# Minibinder mutations against an AbiTii domain-containing protein

The target is a bacterial AbiTii domain-containing protein.

Target sequence: MESIVLELQKEAMISKNDVSGLLRRSLVIARKLGLIDFENWVNDELSGYSTKPNNAPDYREITGTLQWFNPVRGSCPVLAEDPELMDTITNVKLFESISELENLVNSTNSNNFVYQLNQKQQNLISSLGDGGLQQFRLLFSKNQAQRIIVTVKNIILEWTLTLEADGVLG

Starting binder sequence: DSSRSRRRYEEEDEDDEEFERAVRMALKLFRAAKKAKDSKEKKELKKKLLKLIKEFFQSNAHVAEEQ

Backbone model:
């Protein structure tokens, strides 16, 4: 009969496992063992970061390509920008829950996703570019969303290894 | 909660007002950085601008599949 920590560790090593499911199992373990930091992190990843953007970990950062819409040509890359300003605009954190990210990754054959900018962000970018370009969006790779999912899985595994080393097996 | 000028339907207005203040500050910093003649002052204003943009650019975004 294996411990609940060792059972979670075993499941986290399986490549086909549902990370949202691993997080739900992790929540049970965190509460039963009184692991407040683990529980808080698990809840954050299950809920997403839209209402608590300052909690979003650095591994949630992605790099996109800024595009604008040309009525004749369609989506075009934004050119000739200040590199530091461009880096600031194109490096953003994804706030979606892990289940939302898994759904996006698993539900499409497309290699790219769009980080959609709200109207206020659109107006700011347009104003910084003297108002000539509009309808901005950030294009980023599906691989970057997948990397976040894998990172969360690896963090769960690291928690089980730490607990095992400390003799906390449940 | 003591404000007599506030109505029950205005709870989202505070987030909008904060965001609009941030946008106005960002544009103010951007214009000041463009006008600055001293390269050190220009760099400092740009640094403040980039920090402000980073702070507010990540809110309310939505991820969708490319069509």
């Amino acid at each position: 009969m294996e411990s609940i920590v060792l059972e979670l560790q075993k499941e986290a090593m399986i490549s086909k496992n549902d990370v949202s499911g691993l997080l739900r199992r992790s929540l049970v373990i965190a509460r039963k063992l009184g692991l407040i930091d683990f529980e808080n992190w698990v809840n954050d990843e299950l809920s997403g970061y839209s209402t608590k953007p300052n909690n979003a970990p650095d591994y949630r950062e992605i790099t996109g390509t800024l595009q604008w819409f040309n009525p004749v040509r369609g989506s075009c890359p934004v050119l000739a920008e200040d590199p530091e300003l461009m880096d600031t605009i194109t490096n953003v954190k994804l706030f979606e829950s892990i289940s939302e990210l898994e759904n996006l990754v698993n539900s499409t054959n497309s290699n790219n996703f769009v980080y959609q900018l709200n109207q206020k962000q659109q107006n700011l970018i347009s104003s910084l570019g003297d108002g000539g370009l509009q309808q901005f969006r950030l294009l980023f790779s599906k691989n970057q969303a997948q990397r976040i999912i894998v990172t969360v899985k690896n963090i769960i595994l690291e928690w089980t290894l730490t607990l095992e080393a400390d003799g906390v097996l449940g | 909660d003591s404000s007599r000028s506030r109505r029950r339907y205005e709870e989202e207005d505070e987030d909008d007002e904060e965001f609009e203040r941030a946008v106005r500050m960002a544009l103010k910093l951007f214009r000041a950085a463009k006008k600055a003649k001293d390269s050190k002052e220009k760099k400092e204003l740009k640094k403040k601008l980039l920090k402000l943009i980073k702070e507010f650019f990540q809110s309310n975004a939505h991820v969708a599949e490319e069509q």

All structures and effects on binding described here are computed, and none has been measured.

## Trial 1: K46R

K46R replaces Lys46 in the binder's second helix. The starting design, which is the first running best, has no reliable placement on the target, so the lysine has no identifiable partners. The predicted verdict is neutral for binding. Arginine keeps the positive charge and leaves the placement just as uncertain.

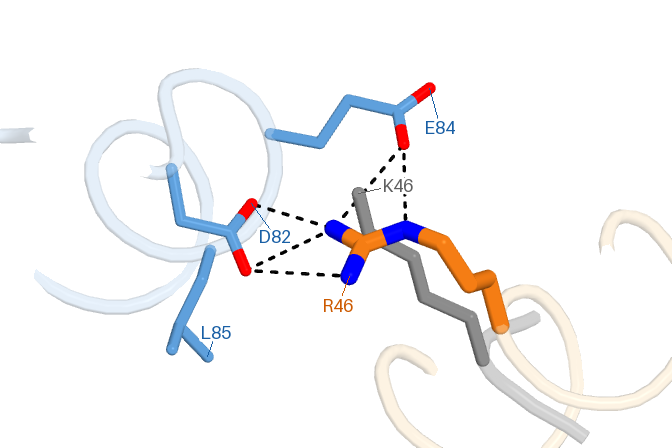
K46R near target Asp82, Glu84 and Leu85, with the old side chain gray, the new one orange and target residues blue. These views use one predicted model apiece and draw its polar contacts as dashes; the description keeps to bonds found in a majority of the models.

## Trial 2: K46A and F57I

These mutations remove the charge at binder Lys46 and make Phe57, in the same helix, a branched aliphatic residue. Neither original has established contacts. Set against the running best, the variant is indistinguishable in predicted binding. It also fails to dock convincingly, so little can be learned about either side chain.

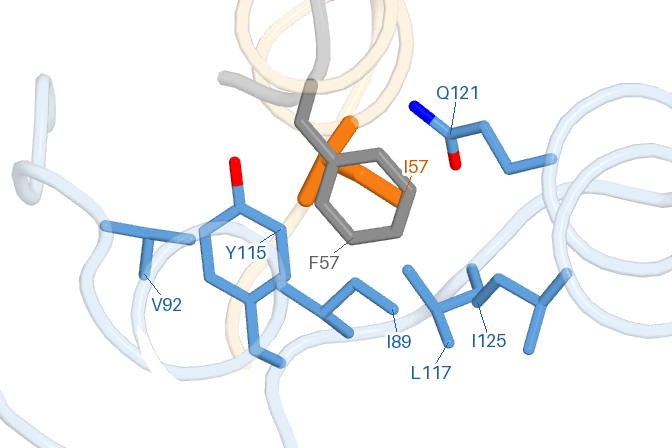
F57I near target Ile89, Val92, Tyr115, Leu117, Gln121 and Ile125.

## Trial 3: Q58Y and N60Q

Binder Gln58 and Asn60 lie in the loop after the second helix, with no assignable partners. With Q58Y and N60Q installed, the binder is predicted to be equivalent. An added aromatic ring and a longer amide leave its position unresolved.

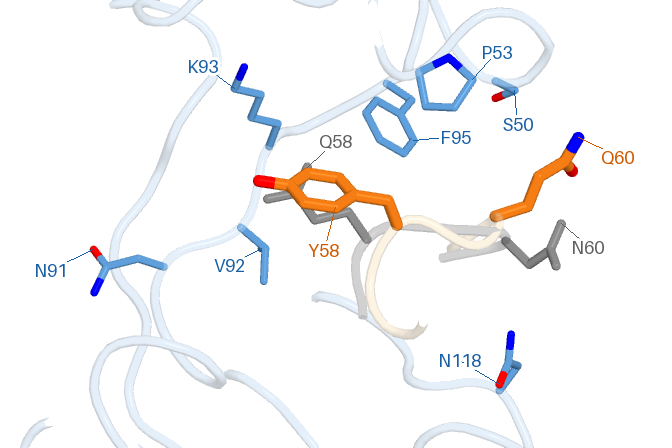
Q58Y and N60Q near target Ser50, Pro53, Asn91, Val92, Lys93, Phe95 and Asn118.

## Trial 4: L27M and F57Y

L27M puts a more flexible side chain in the binder's first helix, and F57Y adds a hydroxyl in the second. The contacts of the old residues are undefined. When both are introduced, predicted binding holds steady.

This variant does settle onto the target. Met27 rests against target Ser127 and Leu128, while Tyr57 nestles among target Ile89, Val92, Leu117, Gln121, Leu124 and Ile125. The tyrosine hydrogen-bonds to the backbone of Ile89, and its own backbone bonds to Gln121. This largely hydrophobic patch appears suited to a ring, but the contacts do not explain the lack of a gain, and the mutations are not kept.

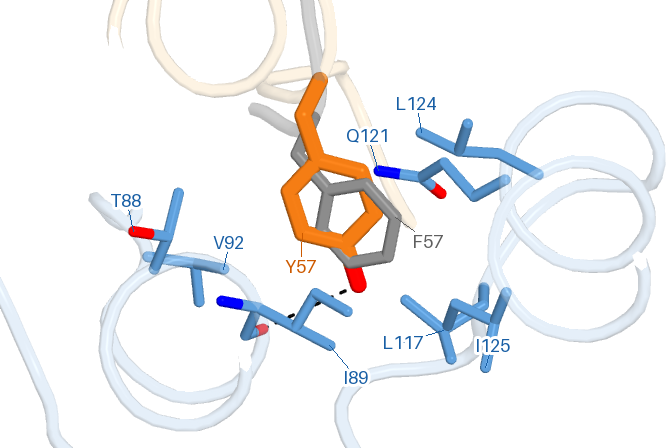
F57Y near target Thr88, Ile89, Val92, Leu117, Gln121, Leu124 and Ile125.

## Trial 5: N60Y and H62R

This pair puts a ring at binder Asn60 and a long, positive side chain at His62, both loop residues without known partners. The change is computed to be neutral for binding. Neither new residue can be located on the target with confidence.

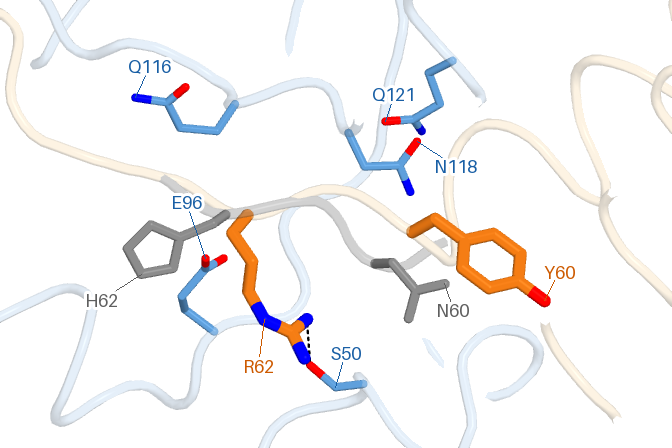
N60Y and H62R near target Ser50, Glu96, Gln116, Asn118 and Gln121.

## Trial 6: F30L and E66L

Leucine replaces binder Phe30 in the first helix and Glu66 in the terminal loop, neither of which has defined contacts. Compared with the running best, the variant shows about the same predicted binding.

It does adopt a definite position. Leu30 makes no lasting contact, whereas Leu66 lies against target Asn112, Val114 and Leu139 and pairs backbone to backbone with Asn112. The binder's tail can evidently reach this target strand, though such pairing need not depend on leucine. The starting design remains the running best.

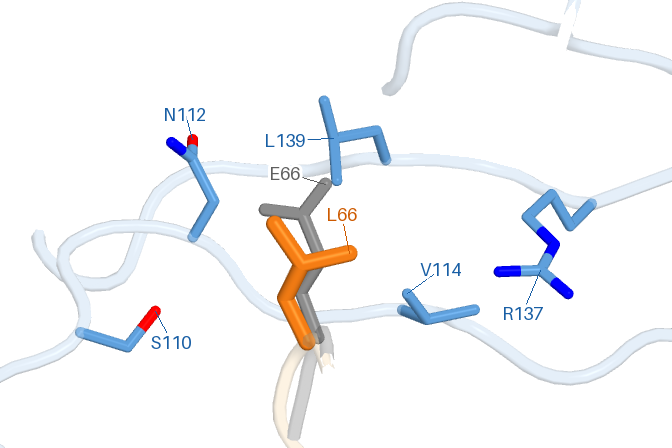
E66L near target Ser110, Asn112, Val114, Arg137 and Leu139.

## Trial 7: N60T

N60T exchanges the amide of binder loop residue Asn60, whose partners are unknown, for a branched side chain bearing a hydroxyl. With threonine in place, the model expects an equivalent binder. The docking stays ambiguous.

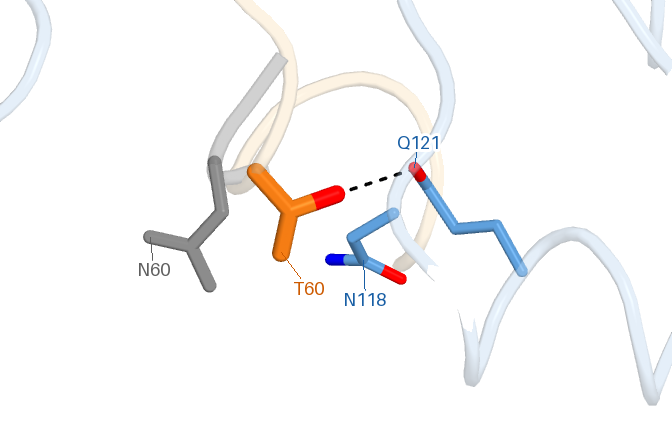
N60T near target Asn118 and Gln121.

## Trial 8: F56W and N60A

F56W enlarges a ring near the end of the binder's second helix, and N60A trims the loop side chain to a methyl group. Neither old residue has a dependable contact. When the pair enters the running best, predicted binding is essentially unchanged. No clear binding arrangement emerges to show what the larger ring touches.

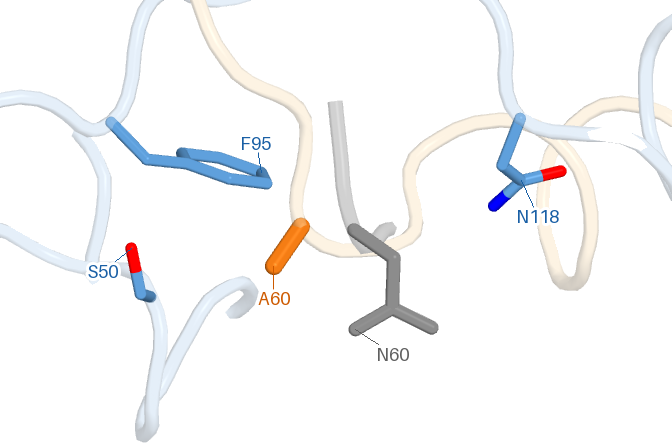
N60A near target Ser50, Phe95 and Asn118.

## Trial 9: E66N

E66N shortens binder Glu66, still unplaced in the tail, and removes its negative charge. The predicted effect on binding is neutral. Unlike the variant carrying Leu30 and Leu66, this one finds no settled position.

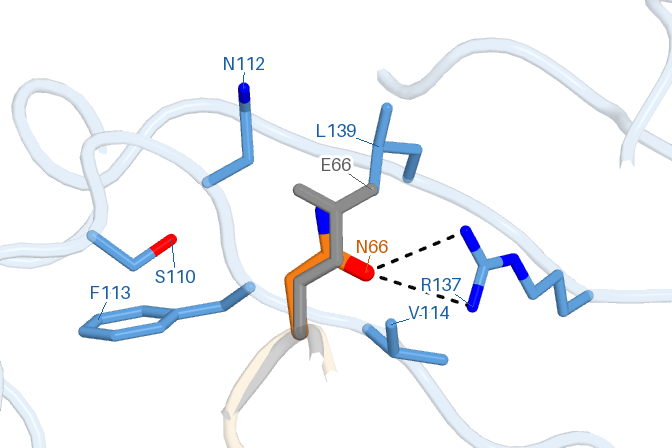
E66N near target Ser110, Asn112, Phe113, Val114, Arg137 and Leu139.

## Trial 10: A64N

A64N adds a polar amide at Ala64, in the binder's short strand, where no contacts are yet established. Set beside the running best, the variant cannot be told apart in predicted binding. Its placement is too doubtful to identify a partner for the amide.

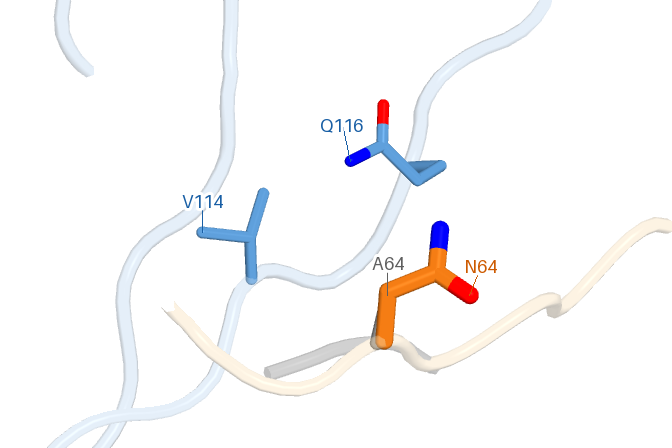
A64N near target Val114 and Gln116.

## Trial 11: K46Y and F57H

In the binder's second helix, Lys46 becomes an uncharged aromatic residue and Phe57 a smaller, more polar one. Neither starts with reliable contacts. With K46Y and F57H installed, the binder is predicted to be inferior.

The variant has no trustworthy docking to explain the decline. Histidine may suit the hydrophobic patch seen in trial 4 less well, or tyrosine may be unfavorable at position 46, but this trial cannot separate the two.

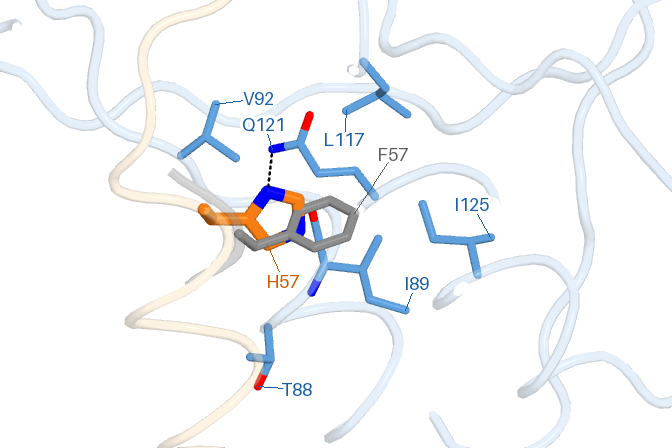
F57H near target Thr88, Ile89, Val92, Leu117, Gln121 and Ile125.

## Trial 12: A64M

A64M puts a long, nonpolar side chain on the binder's strand in place of Ala64, which has no defined partner. On introducing it, computed binding stays level. As with asparagine here, the binder's position remains undetermined.

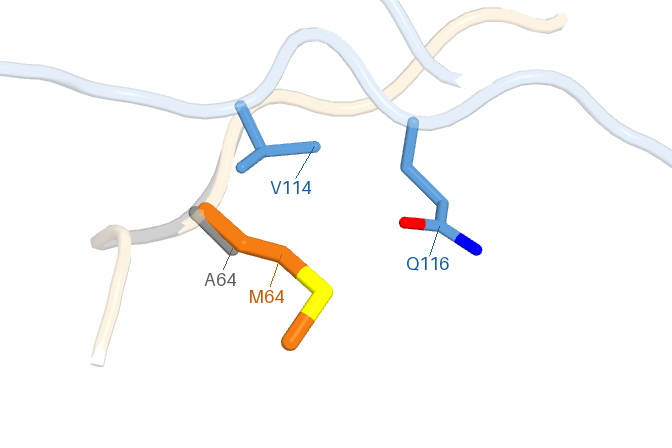
A64M near target Val114 and Gln116.

## Trial 13: E20A and F57H

F57H is now paired with E20A, which removes a negative charge from the binder's first helix. Both original residues lack assignable contacts. The predicted verdict is neutral, and the docking is again uncertain. His57 therefore does not always carry a penalty. The decline in trial 11 may come from Tyr46 or from that combination, unless Ala20 compensates here.

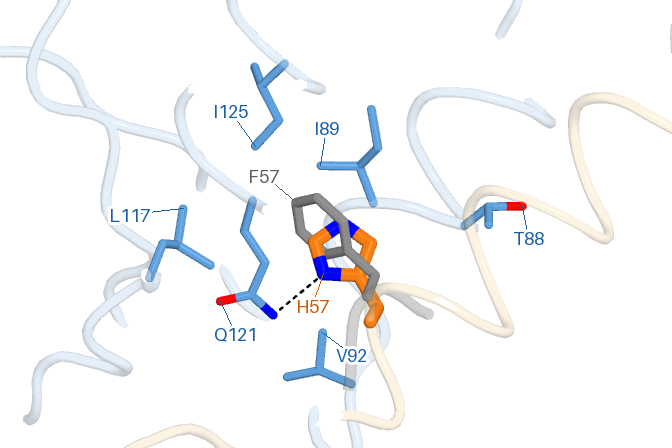
F57H, in the variant with E20A, near target Thr88, Ile89, Val92, Leu117, Gln121 and Ile125.

## Trial 14: F56L

F56L replaces the ring of binder Phe56, a second-helix residue without established contacts, with a smaller aliphatic group. Set against the running best, the variant is superior in predicted binding, and it becomes the new running best.

The binder now has a defined position. Leu56 packs against target Leu124, and its backbone hydrogen-bonds to target Gln121. A compact hydrophobic side chain may let the binder sit closer to this target helix than a ring does. That reading fits trial 8, where tryptophan, alongside N60A, brings no gain.

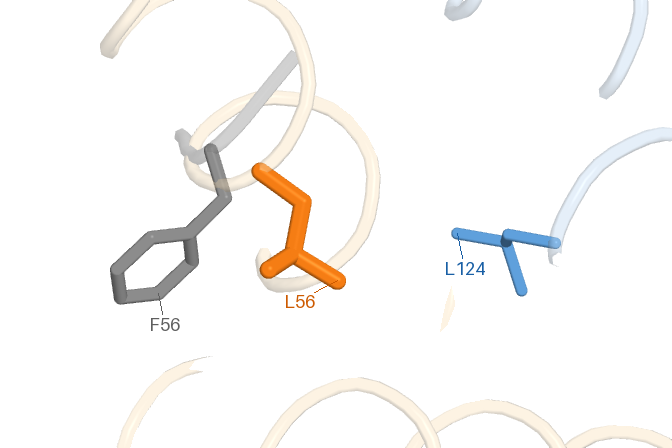
F56L near target Leu124.

## Trial 15: V23A and Q58N

Both mutations shorten a binder side chain. Val23 in the first helix touches target Leu124, and Gln58 in the loop lies against target Phe95. With V23A and Q58N installed, the binder is predicted to be far superior, and both are carried forward.

Ala23 still touches Leu124, while Asn58 gives up Phe95 for a hydrogen bond to target Asn54. Elsewhere, binder Phe19 comes to rest on target Gln121, binder Ser59 hydrogen-bonds to that same glutamine, and binder Asn60 meets target Ser50. The backbone of binder Phe57 loses its hydrogen bond to target Tyr115.

Such scattered changes suggest that the binder reseats itself. Alanine may let the first helix approach more closely, and the shorter amide may reposition the loop. Neither mutation is tried alone, so the credit belongs to the pair.

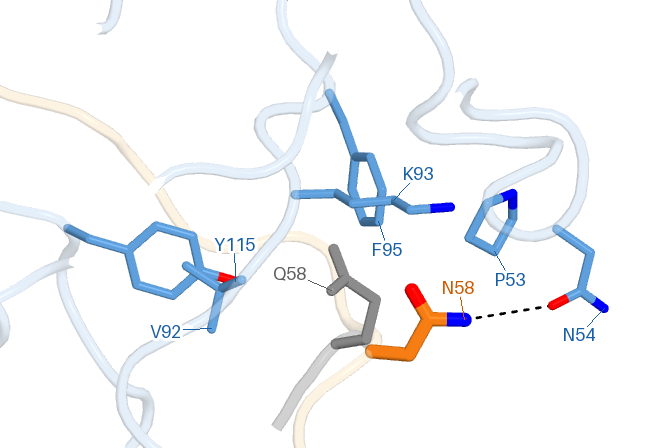
Q58N near target Pro53, Asn54, Val92, Lys93, Phe95 and Tyr115.

## Trial 16: E17D and H62D

Binder Glu17, in the first helix, has no persistent target contact, and binder His62, in the loop, pairs through its backbone with target Gln116. When both become aspartate, predicted binding holds steady, and the running best is retained.

Asp17 likewise makes no stable contact. Asp62 preserves the backbone bond and also packs against Gln116. The useful interaction here probably belongs to the main chain, which either residue can supply.

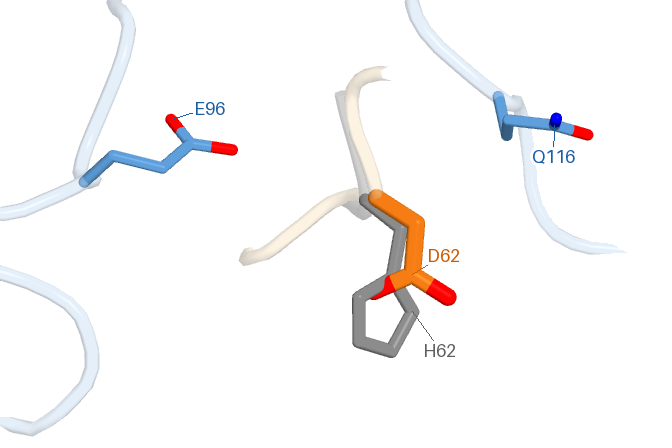
H62D near target Glu96 and Gln116.

## Trial 17: E17D

On its own, E17D shortens the non-contacting binder Glu17 while preserving its charge. The change is computed to be neutral for binding and is not adopted. Asp17 still has no regular partner. Far along the chain, binder Glu66 loses a hydrogen bond to target Asn112, with no evident cost or local explanation.

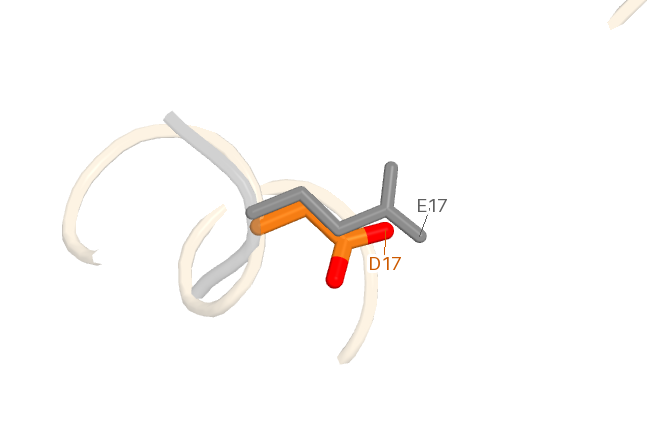
E17D, with no target residue close enough to be drawn.

## Trial 18: E17D and E65P

E17D, at the same non-contacting position, is combined with E65P in the binder's strand. Binder Glu65 hydrogen-bonds to target Thr108 and packs against Thr108 and Ser110. Compared with the running best, this variant has superior predicted binding, and both mutations are kept.

Asp17 remains without steady contacts. Pro65 gives up the hydrogen bond and the Ser110 contact, but stays against Thr108 and reaches target Phe113. Because E17D alone is neutral, proline is the likely source of the gain. Its nonpolar ring suits an aromatic neighbor, and its restricted backbone may hold the tail in a shape ready to pair with the target strand.

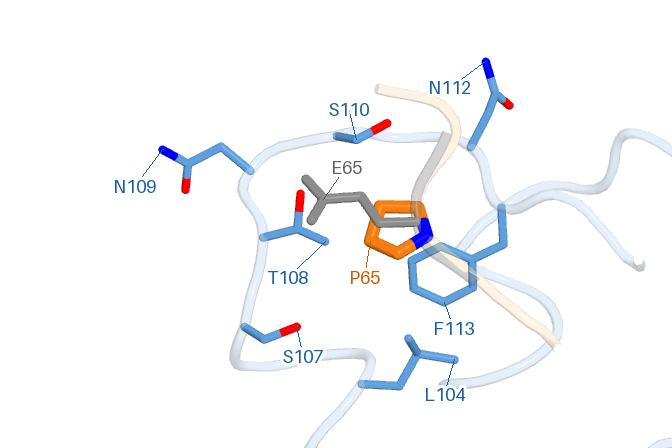
E65P near target Leu104, Ser107, Thr108, Asn109, Ser110, Asn112 and Phe113.

## The overall best design

The best design carries E17D, V23A, F56L, Q58N and E65P. Its predicted binding is far better than that of the start, and its interface is modelled with confidence.

Final binder sequence: DSSRSRRRYEEEDEDDDEFERAARMALKLFRAAKKAKDSKEKKELKKKLLKLIKELFNSNAHVAPEQ

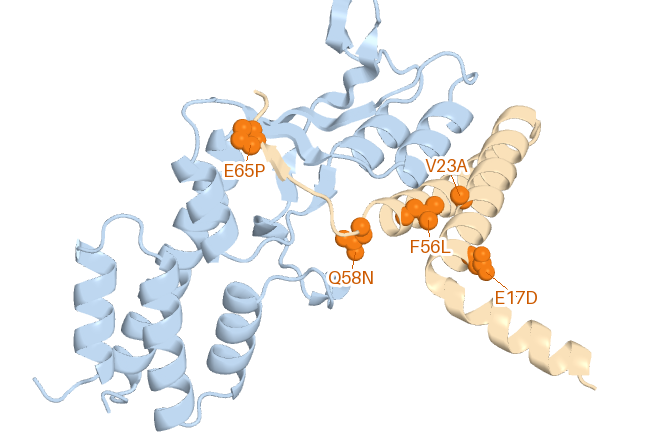
The whole final complex, with the target pale blue, the binder pale orange and side chains that differ from the start as orange spheres.

## What this target wants from a binder

The predictions favor hydrophobic packing along the target helix running from Lys120 to Leu128, supplied by binder Phe19, Ala23, Leu27 and Phe30. Binder Leu50 and Ile53 cover target Leu85, and binder Phe57 meets target Leu117, Gln121 and Ile125. Compact side chains are favored at binder position 56 and, as a pair, at 23 and 58. The Leu56 packing on Leu124 and the Asn58 bond to Asn54 do not persist in the final model, so overall fit may matter more than those particular contacts.

The binder's tail is predicted to work through backbone pairing, with His62, Ala64 and Glu66 bonding to target Gln116, Val114 and Asn112, respectively. Between them, nonpolar side chains fit: binder Val63 sits against target Leu104, Phe113, Tyr115 and Phe140, and proline is favored at position 65. In the preceding loop, the small polar binder residues Ser59 and Asn60 hydrogen-bond to target Gln121 and Ser50.

Complementary charges complete the modelled interface. Binder Asp16 pairs with target Lys120, binder Lys46 with target Asp82 and Glu84, binder Lys54 with target Glu61, and binder Glu66 with target Arg137.

The predictions argue against an aromatic ring at binder position 56 and against combining Tyr46 with His57, and they show no benefit from aspartate at 17 or 62. The neutral results from poorly docked variants are weak evidence of tolerance, since those mutations are never tried in the final interface.